Designing a nanobody against a Tol-Pal system-associated acyl-CoA thioesterase

The surface this nanobody covers is a stretch of beta strands and neighbouring loops on the Tol-Pal system-associated acyl-CoA thioesterase from Alteromonadaceae. It mixes hydrophobic patches with serines, charged side chains and accessible backbone groups. All structures and binding effects described here are computed predictions, not experimental findings.

Target sequence: MNIFNIKARVYFEDTDAGGIVYHANYLKYMERARTDWIRNIGVSQQNLLEQSVAFVVKDITLSYKKSAKLDEMLTITCHPLKIGNVSVAIEQQIYNKNDEILVSGLVKIACVDPKLQKPVKIPSSILREMRSDS

Starting nanobody sequence: EVQLVESGGGLVQPGGSLRLSCAASGFEFRFYWMSWVRQAPGKGLEWIGRISAFGFTDYNPSLKSLVTISRDNSKNTLYLQMNSLRAEDTATYYCARDNGIRNYLDYWGQGTTVTVSS

Folding the sequences together gives this model.
């Protein structure tokens, strides 16, 4: 089973004065992985716009095990492990080049109507793609 | 040092149920995915399923109806519930730490033997 992932290099802007990634910036790496995962299953920004839907973060839980340092290459995974009709629970982990776990997270995203700011069902075509890929 | 110790094996009658435990130590259990694997006498390894760090499970489709994997991170313990056991479920059952990114099992327990017999 292939695990969707992306790579990201730690840049100076991601770090604090001690040269390690500021804890909130791991959320940005995780967001890039989710965006690219959705693109990889064939759901473009145009498709979301045409269907008047967007995905927003509902809940995030993060646990920090080990710091990432300036210039390290990170791997950020995306495991969409519970795909409901309105929301998706995604487990994400960040690894260093030595396959050591740095950060682990559970992220719940929800499908919303961006104009009304209300939950809506994930469009059937998108739901089908998410479930066939997981 | 990483240690995984299975327990709860033994003799059980066909149709019976059994719960196996795996006690973990020497690492931060809550961060790791964990797997159960079995090996019947004279046969190769058969992957049973895994459980994510946050408790989501993924099973071998041929075994999905017979097994339930759970974990208690506060006790550093992994569980395998088996129901409706058959003679073909006779095997040594191993727990293993799962490296999710590379899809391999890096540390294994010694195993616990389950015998399903009349």
């Amino acid at each position: 089973m292939n695990i969707f992932n992306i790579k990201a290099r730690v840049y100076f802007e991601d770090t604090d004065a001690g040269g390690i990634v500021y804890h909130a910036n791991y959320l940005k790496y995780m967001e890039r992985a989710r965006t690219d995962w959705i693109r990889n299953i064939g759901v473009s920004q145009q498709n979301l716009l045409e269907q008047s839907v967007a995905f927003v973060v509902k809940d995030i839980t993060l646990s920090y095990k080990k710091s990432a340092k300036l210039d390290e290459m990170l791997t950020i995974t995306c495991h969409p492990l519970k795909i409901g009709n309105v929301s998706v629970a995604i487990e994400q982990q960040i690894y260093n080049k030595n396959d050591e776990i740095l950060v682990s997270g559970l992220v719940k995203i929800a499908c919303v109507d961006p104009k009304l700011q209300k939950p809506v069902k994930i469009p059937s075509s998108i739901l089908r793609e998410m479930r066939s890929d997981s | 040092e990483v240690q995984l110790v299975e327990s709860g094996g033994g003799l059980v009658q066909p149709g019976g149920s059994l719960r196996l435990s795996c006690a973990a130590s020497g690492f931060e259990f809550r961060f790791y995915w964990m797997s159960w694997v079995r090996q019947a006498p004279g046969k190769g390894l058969e992957w049973i399923g895994r459980i994510s760090a946050f408790g989501f499970t993924d099973y071998n489709p041929s075994l999905k109806s017979l097994v339930t994997i759970s974990r208690d991170n506060s006790k550093n313990t992994l569980y395998l519930q088996m129901n409706s056991l058959r003679a073909e479920d006779t095997a040594t059952y191993y727990c293993a730490r799962d490296n999710g990114i590379r899809n391999y099992l890096d540390y294994w327990g010694q195993g616990t033997t389950v015998t399903v017999s009349s």

Numbering runs sequentially along each chain and follows no antibody scheme. Every mutation is in the binder, and each trial starts from the best design so far, called the incumbent.

Trial 1. Rank Phe31His against the incumbent: which binds the target more strongly?

Prediction: The incumbent, by a wide margin. In CDR1, Phe31 rests against target Ser63, Tyr64, Lys65, Ile101 and Ser104. Histidine hydrogen-bonds to Ser104 but loses Tyr64, and binder Glu28 loses its salt bridge to Lys65. This patch seems to prefer a nonpolar ring.

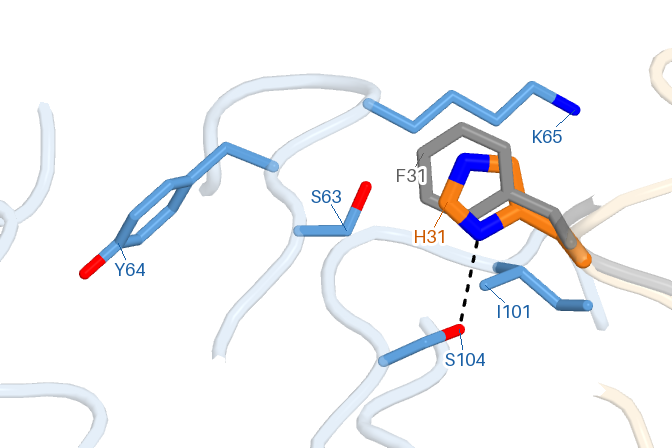
Phe31His near target Ser63, Tyr64, Lys65, Ile101 and Ser104, with the old side chain gray, the new one orange and the target blue. Throughout, dashed lines are the polar contacts of just the one model drawn; a bond that most other predictions lack is treated as absent in the text.

Trial 2. Does Phe56Tyr + Ile101Leu weaken or strengthen binding to the target?

Prediction: It strengthens binding, and both mutations are kept. In CDR2, Tyr56 covers target Leu81, Lys82, Ala89 and Leu106, as phenylalanine does. In CDR3, Leu101 retains target Tyr95 and Asp99 but gives up Thr75. These contacts do not explain the gain or show which mutation supplies it.

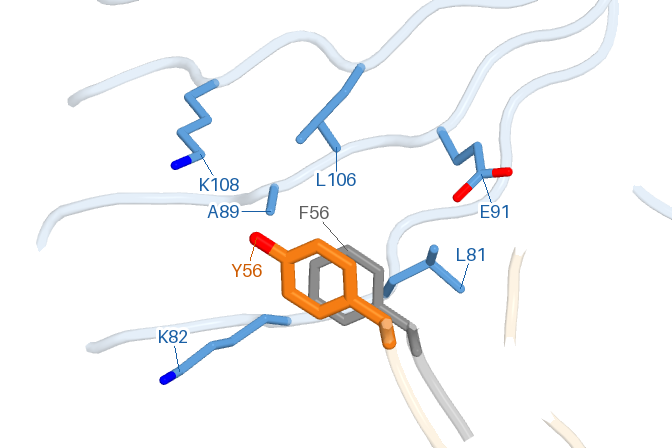
Phe56Tyr beside target Leu81, Lys82, Ala89 and Leu106.

Trial 3. What's the likely effect of Ser52Met + Phe54Trp?

Prediction: Likely a gain in binding, making this the incumbent. Binder position 52 trades a hydrogen bond with target Glu91 for contact with Leu81. Trp54 keeps phenylalanine's contacts with target Thr61, Glu91, Ser104, Gly105 and Leu106, reaches Ser63, and hydrogen-bonds to Ser104 and the Gly105 backbone. A broader ring with a donor NH plausibly suits these strands, though either mutation could be responsible.

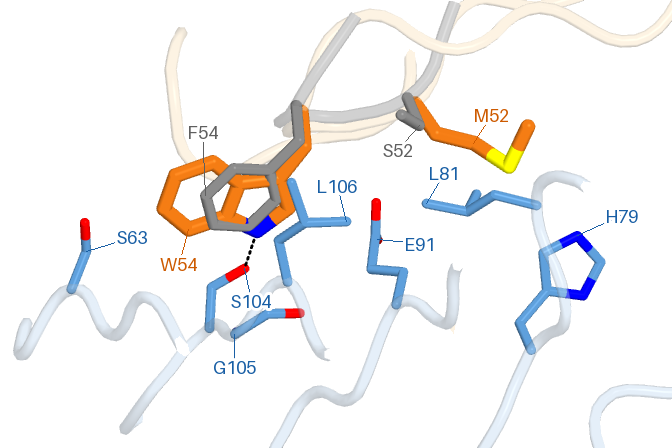
Ser52Met + Phe54Trp among target Ser63, Leu81, Glu91, Ser104 and Gly105.

Trial 4. Is the Tyr56Phe variant a weaker or stronger partner for the target?

Prediction: Weaker, it appears, so Tyr56 stays. Phenylalanine now keeps target Leu81 but loses Lys82, Ala89 and Leu106, and binder Leu101 loses a backbone hydrogen bond to target Tyr95. This reversal isolates the hydroxyl, which may help seat the ring in the remodelled CDR2.

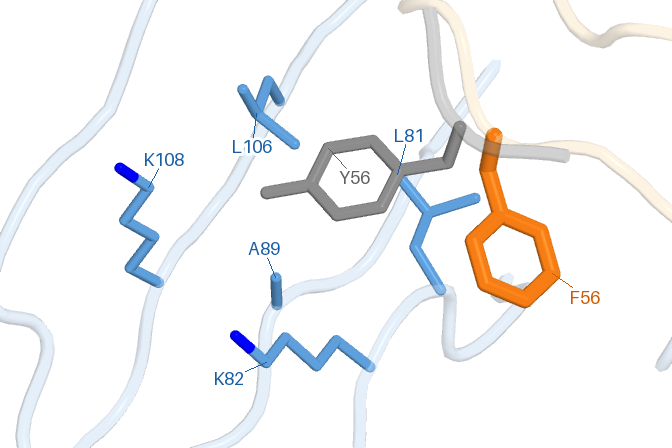
Tyr56Phe with target Leu81, Lys82, Ala89 and Leu106.

Trial 5. Claim: the Trp33Tyr + Met52Lys variant and the incumbent bind the target about equally. True or false?

Prediction: False; the variant binds far worse and is dropped. Binder Trp33 lies against target Ile3, His79 and Glu91, hydrogen-bonding to the last. Tyrosine keeps Glu91 and bonds to His79, but no longer packs against it or Ile3. Lys52 keeps target Leu81 and also bonds to His79. The added polar contacts apparently cannot offset a smaller ring, a charge beside leucine, or both.

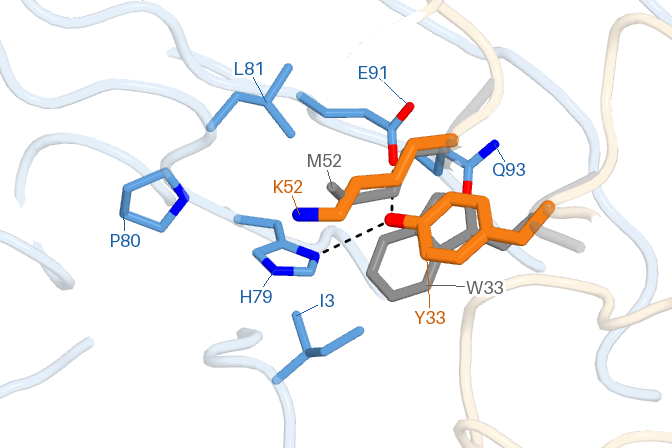
Trp33Tyr + Met52Lys near target Ile3, His79, Leu81 and Glu91.

Trial 6. Rank Arg50Pro + Tyr56Val against the incumbent: which binds more strongly?

Prediction: The incumbent binds much more strongly. Binder Arg50 only grazes target His79, and proline merely brushes Met1. Val56 retains just Leu81 from tyrosine's patch on the target. Valine is probably too short to cover it, and proline may also distort the binder's backbone.

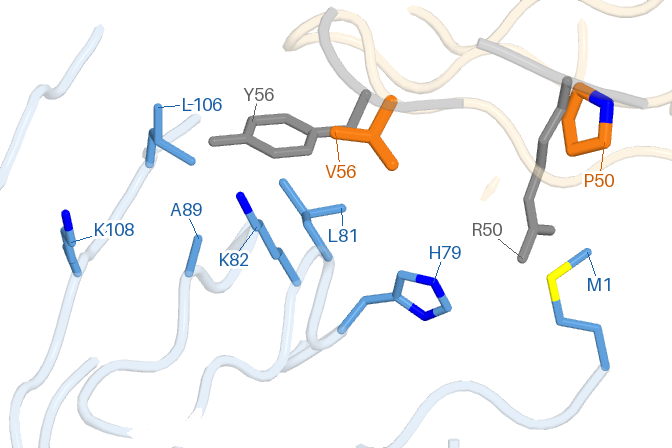
Arg50Pro + Tyr56Val with target Met1, His79, Leu81, Lys82 and Leu106.

Trial 7. Does Asp98Glu weaken or strengthen binding?

Prediction: Neither; binding is steady, and the incumbent stays. Neither acidic side chain makes lasting contact with the target from this CDR3 position. Binder Trp33 loses target Ile3 and binder Leu101 loses target Asn5, which suggests that those contacts are dispensable.

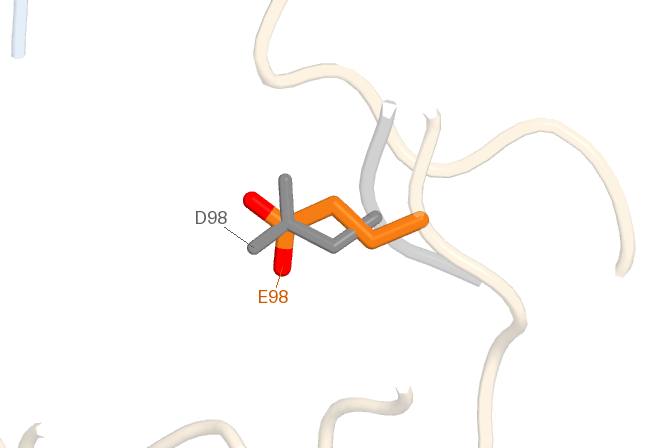
Asp98Glu, with no target residue close enough to draw.

Trial 8. What's the likely effect of Phe29Ile?

Prediction: Likely a gain in binding, and Ile29 is carried forward. Neither residue steadily touches the target, so the effect is presumably indirect, perhaps through loop packing. Binder Trp54 gains target Leu62, while binder Asn99 gains packing and a backbone hydrogen bond with target Tyr95. The gain comes despite binder Glu28 losing its salt bridge to target Lys65.

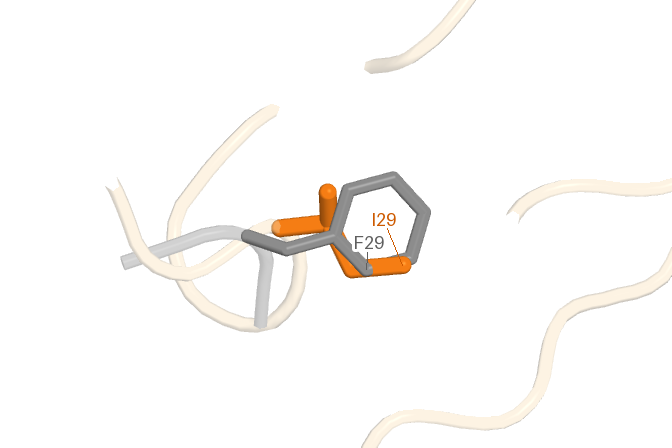
Phe29Ile, with no target residue near enough to show.

Trial 9. Is the Phe31Arg variant a weaker or stronger partner for the target?

Prediction: Much weaker, it appears, so Phe31 remains. Arginine hydrogen-bonds to target Ser63 but loses target Ile101, Ser104 and the backbone bond to Gln93. It also brings positive charge close to target Lys65. Repulsion probably compounds the loss of the nonpolar ring.

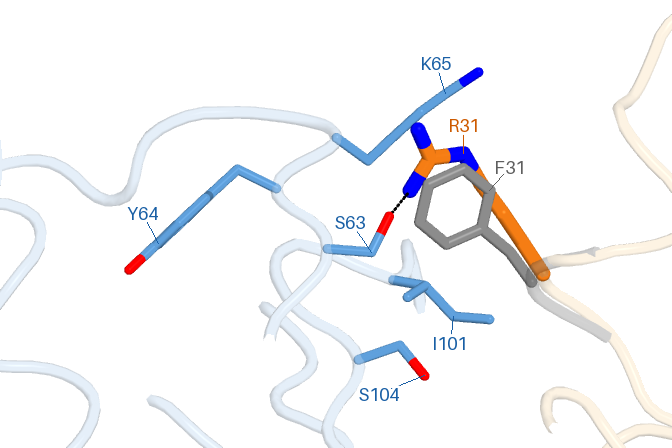
Phe31Arg beside target Ser63, Lys65, Ile101 and Ser104.

Trial 10. Claim: the Ala53His + Asn99Lys variant and the incumbent bind about equally. True or false?

Prediction: False; the variant binds far worse and is discarded. In the incumbent, the Ala53 backbone bonds to target Glu91, and the Asn99 backbone to target Gln93 and Tyr95. The variant cannot be placed reliably on the target, so its contacts are unknown. Larger side chains may crowd these close approaches.

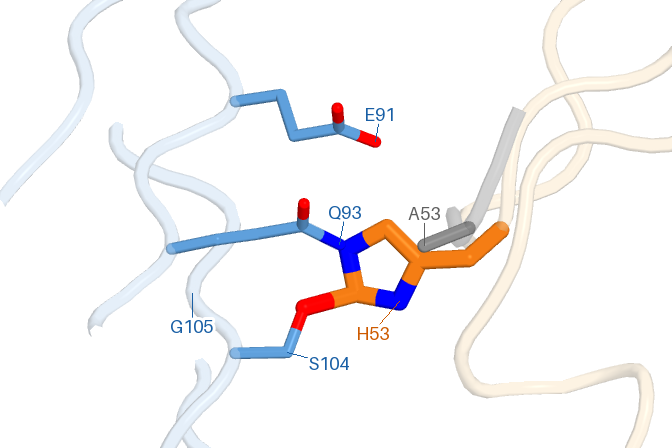
Ala53His with target Glu91, Gln93, Ser104 and Gly105.

Trial 11. Rank Met52Tyr against the incumbent: which binds more strongly?

Prediction: Neither; they look equivalent, and Met52 stays. Tyrosine keeps target Leu81 and adds His79, while binder Trp33 loses its packing against target Glu91. The position seems to accept either a flexible hydrophobic chain or an aromatic ring.

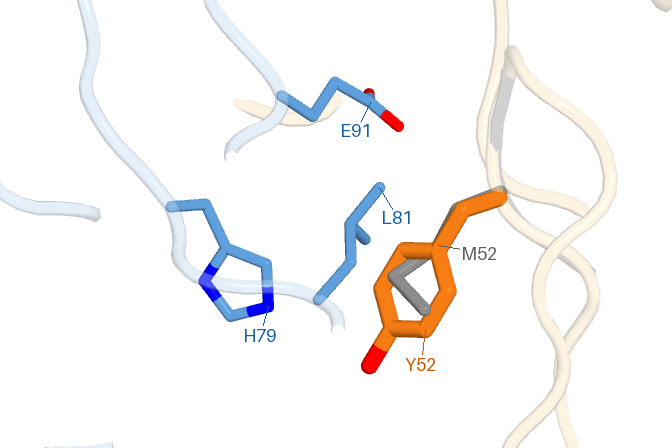
Met52Tyr near target His79, Leu81 and Glu91.

Trial 12. Does Asn99Gln + Leu101Asp weaken or strengthen binding?

Prediction: It weakens binding greatly, and the incumbent stands. Binder Gln99 loses asparagine's hold on target Gln93, Tyr95 and Asp99. Binder Asp101 touches target Ile3 but lacks leucine's backbone bond to it and its packing against Tyr95 and Asp99. The longer amide may fit poorly, and the new acid may be unwelcome near the target's own aspartate.

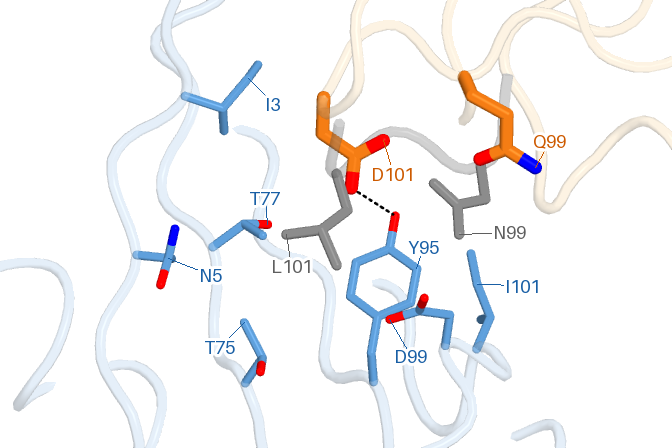
Asn99Gln + Leu101Asp among target Ile3, Tyr95 and Asp99.

Trial 13. What's the likely effect of Trp33Arg + Asn103Lys?

Prediction: Likely a large loss in binding, so neither mutation is kept. Arg33 still touches target Ile3 and His79 and forms a salt bridge with Glu91. Lys103, like asparagine, bonds to the backbone of target Met1. However, binder Trp54 loses Glu91, and binder Asn99 loses target Tyr95. A new salt bridge apparently need not repay disruption elsewhere.

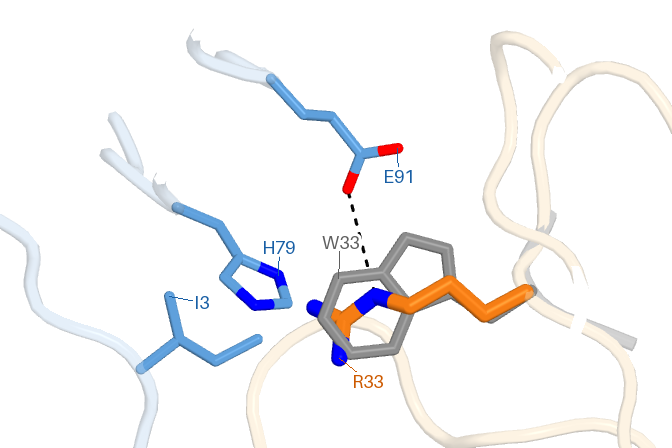
Trp33Arg beside target Ile3, His79 and Glu91.

Trial 14. Is the Trp54Tyr + Leu101Tyr variant a weaker or stronger partner for the target?

Prediction: Far weaker, it appears, and it is set aside. Tyr54 holds target Ser104, Gly105 and Leu106 but loses Thr61, Leu62, Ser63 and Glu91. Binder Tyr101 spreads over target Ile3, Thr75, Thr77 and Tyr95, while its neighbours Asn99 and Gly100 lose hydrogen bonds. Reduced coverage at 54, a displaced CDR3, or both could account for this.

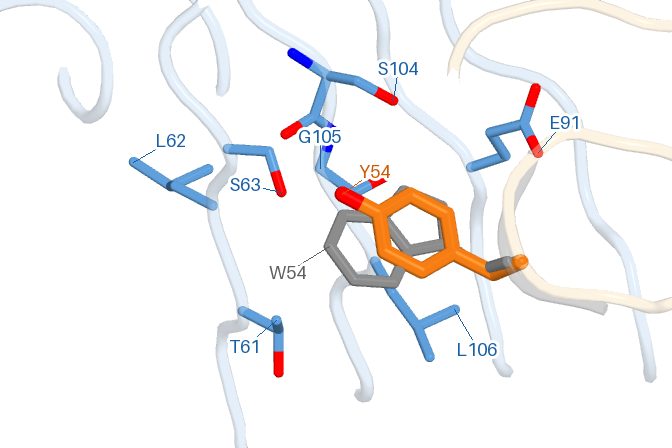
Trp54Tyr with target Thr61, Leu62, Ser63, Glu91, Ser104 and Leu106.

Trial 15. Claim: the Phe31Tyr + Trp33Thr variant and the incumbent bind about equally. True or false?

Prediction: False; the variant binds much worse and is not kept. Tyr31 preserves most of phenylalanine's contacts and hydrogen-bonds to target Ser63. Thr33 has no lasting contact, leaving behind target Ile3, His79 and Glu91. Losing tryptophan looks the likelier cause, although neither mutation is tested alone.

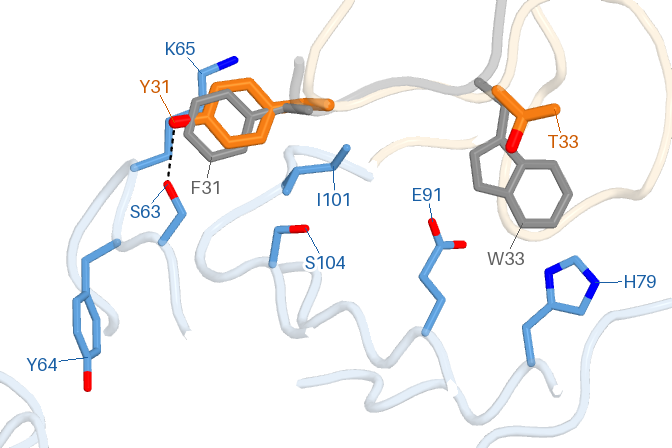
Phe31Tyr + Trp33Thr near target Ser63, Lys65, His79, Glu91 and Ile101.

Trial 16. Rank Met52Gln + Asn99Asp against the incumbent: which binds more strongly?

Prediction: The incumbent, by far. No dependable bound arrangement emerges for the variant, so any explanation is tentative. Glutamine puts a polar group where methionine meets target Leu81, and the binder's new aspartate could repel target Asp99, whose backbone asparagine normally bonds to.

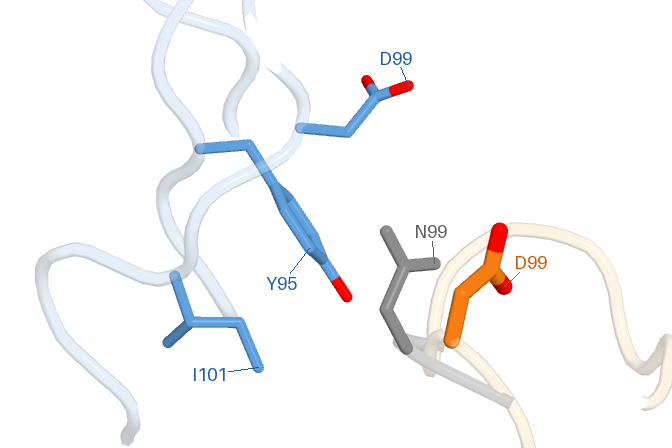
Binder Asn99Asp with target Tyr95, Asp99 and Ile101.

Trial 17. Does Arg102Pro weaken or strengthen binding?

Prediction: It weakens binding, so Arg102 stays. Arginine forms a salt bridge with target Asp99, whereas proline makes no stable contact. Binder Asn99 and Gly100 also lose interactions with target Tyr95. Both the missing charge and proline's restricted backbone may contribute.

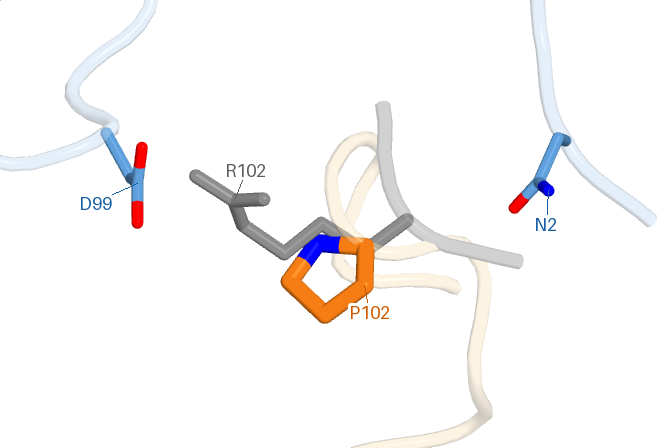
Arg102Pro near target Asn2 and Asp99.

The best design overall comes from trial 8 and carries Phe29Ile + Ser52Met + Phe54Trp + Phe56Tyr + Ile101Leu. It is predicted to bind far better than the starting nanobody, and its interface is modelled with confidence.

Final sequence: EVQLVESGGGLVQPGGSLRLSCAASGFEIRFYWMSWVRQAPGKGLEWIGRIMAWGYTDYNPSLKSLVTISRDNSKNTLYLQMNSLRAEDTATYYCARDNGLRNYLDYWGQGTTVTVSS

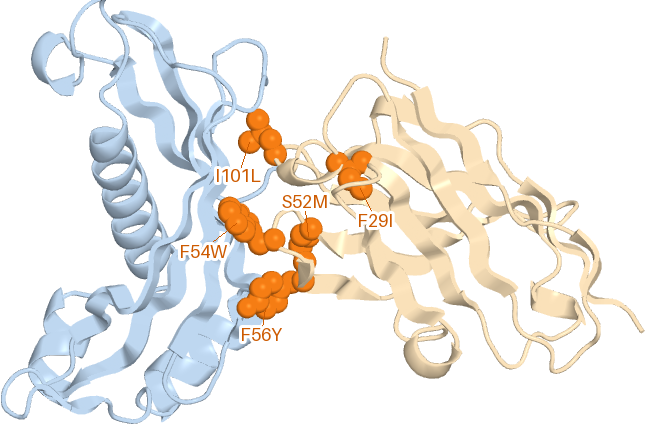
The final complex, with the target pale blue, the binder pale orange and side chains that differ from the start as orange spheres.

The predictions favor a binder whose CDR1 and CDR2 lay aromatic side chains across this target's strands. Phe31 provides a nonpolar ring beside target Lys65 and Ile101, and Trp33 combines packing against target His79 with a hydrogen bond to Glu91. Trp54 spans the target strands bearing Ser63 and Ser104, while Tyr56 covers target Leu81 and Leu106 and does better with its hydroxyl. Methionine and tyrosine serve equally at binder position 52, and isoleucine is preferred to phenylalanine at 29, away from direct contact.

They also favor preserving the backbone hydrogen bonds of binder Ala53, Asn99, Gly100 and Leu101, with Leu101 resting against target Tyr95 and Arg102 pairing with target Asp99. Mutations to avoid on their own are histidine or arginine at binder position 31, phenylalanine at 56 and proline at 102. Paired mutations argue less directly against replacing either interface tryptophan, putting proline at 50 or valine at 56, enlarging 53 or 99, and placing acids at 99 or 101. On this surface, an added hydrogen bond or salt bridge is not expected to make up for lost packing and backbone contacts.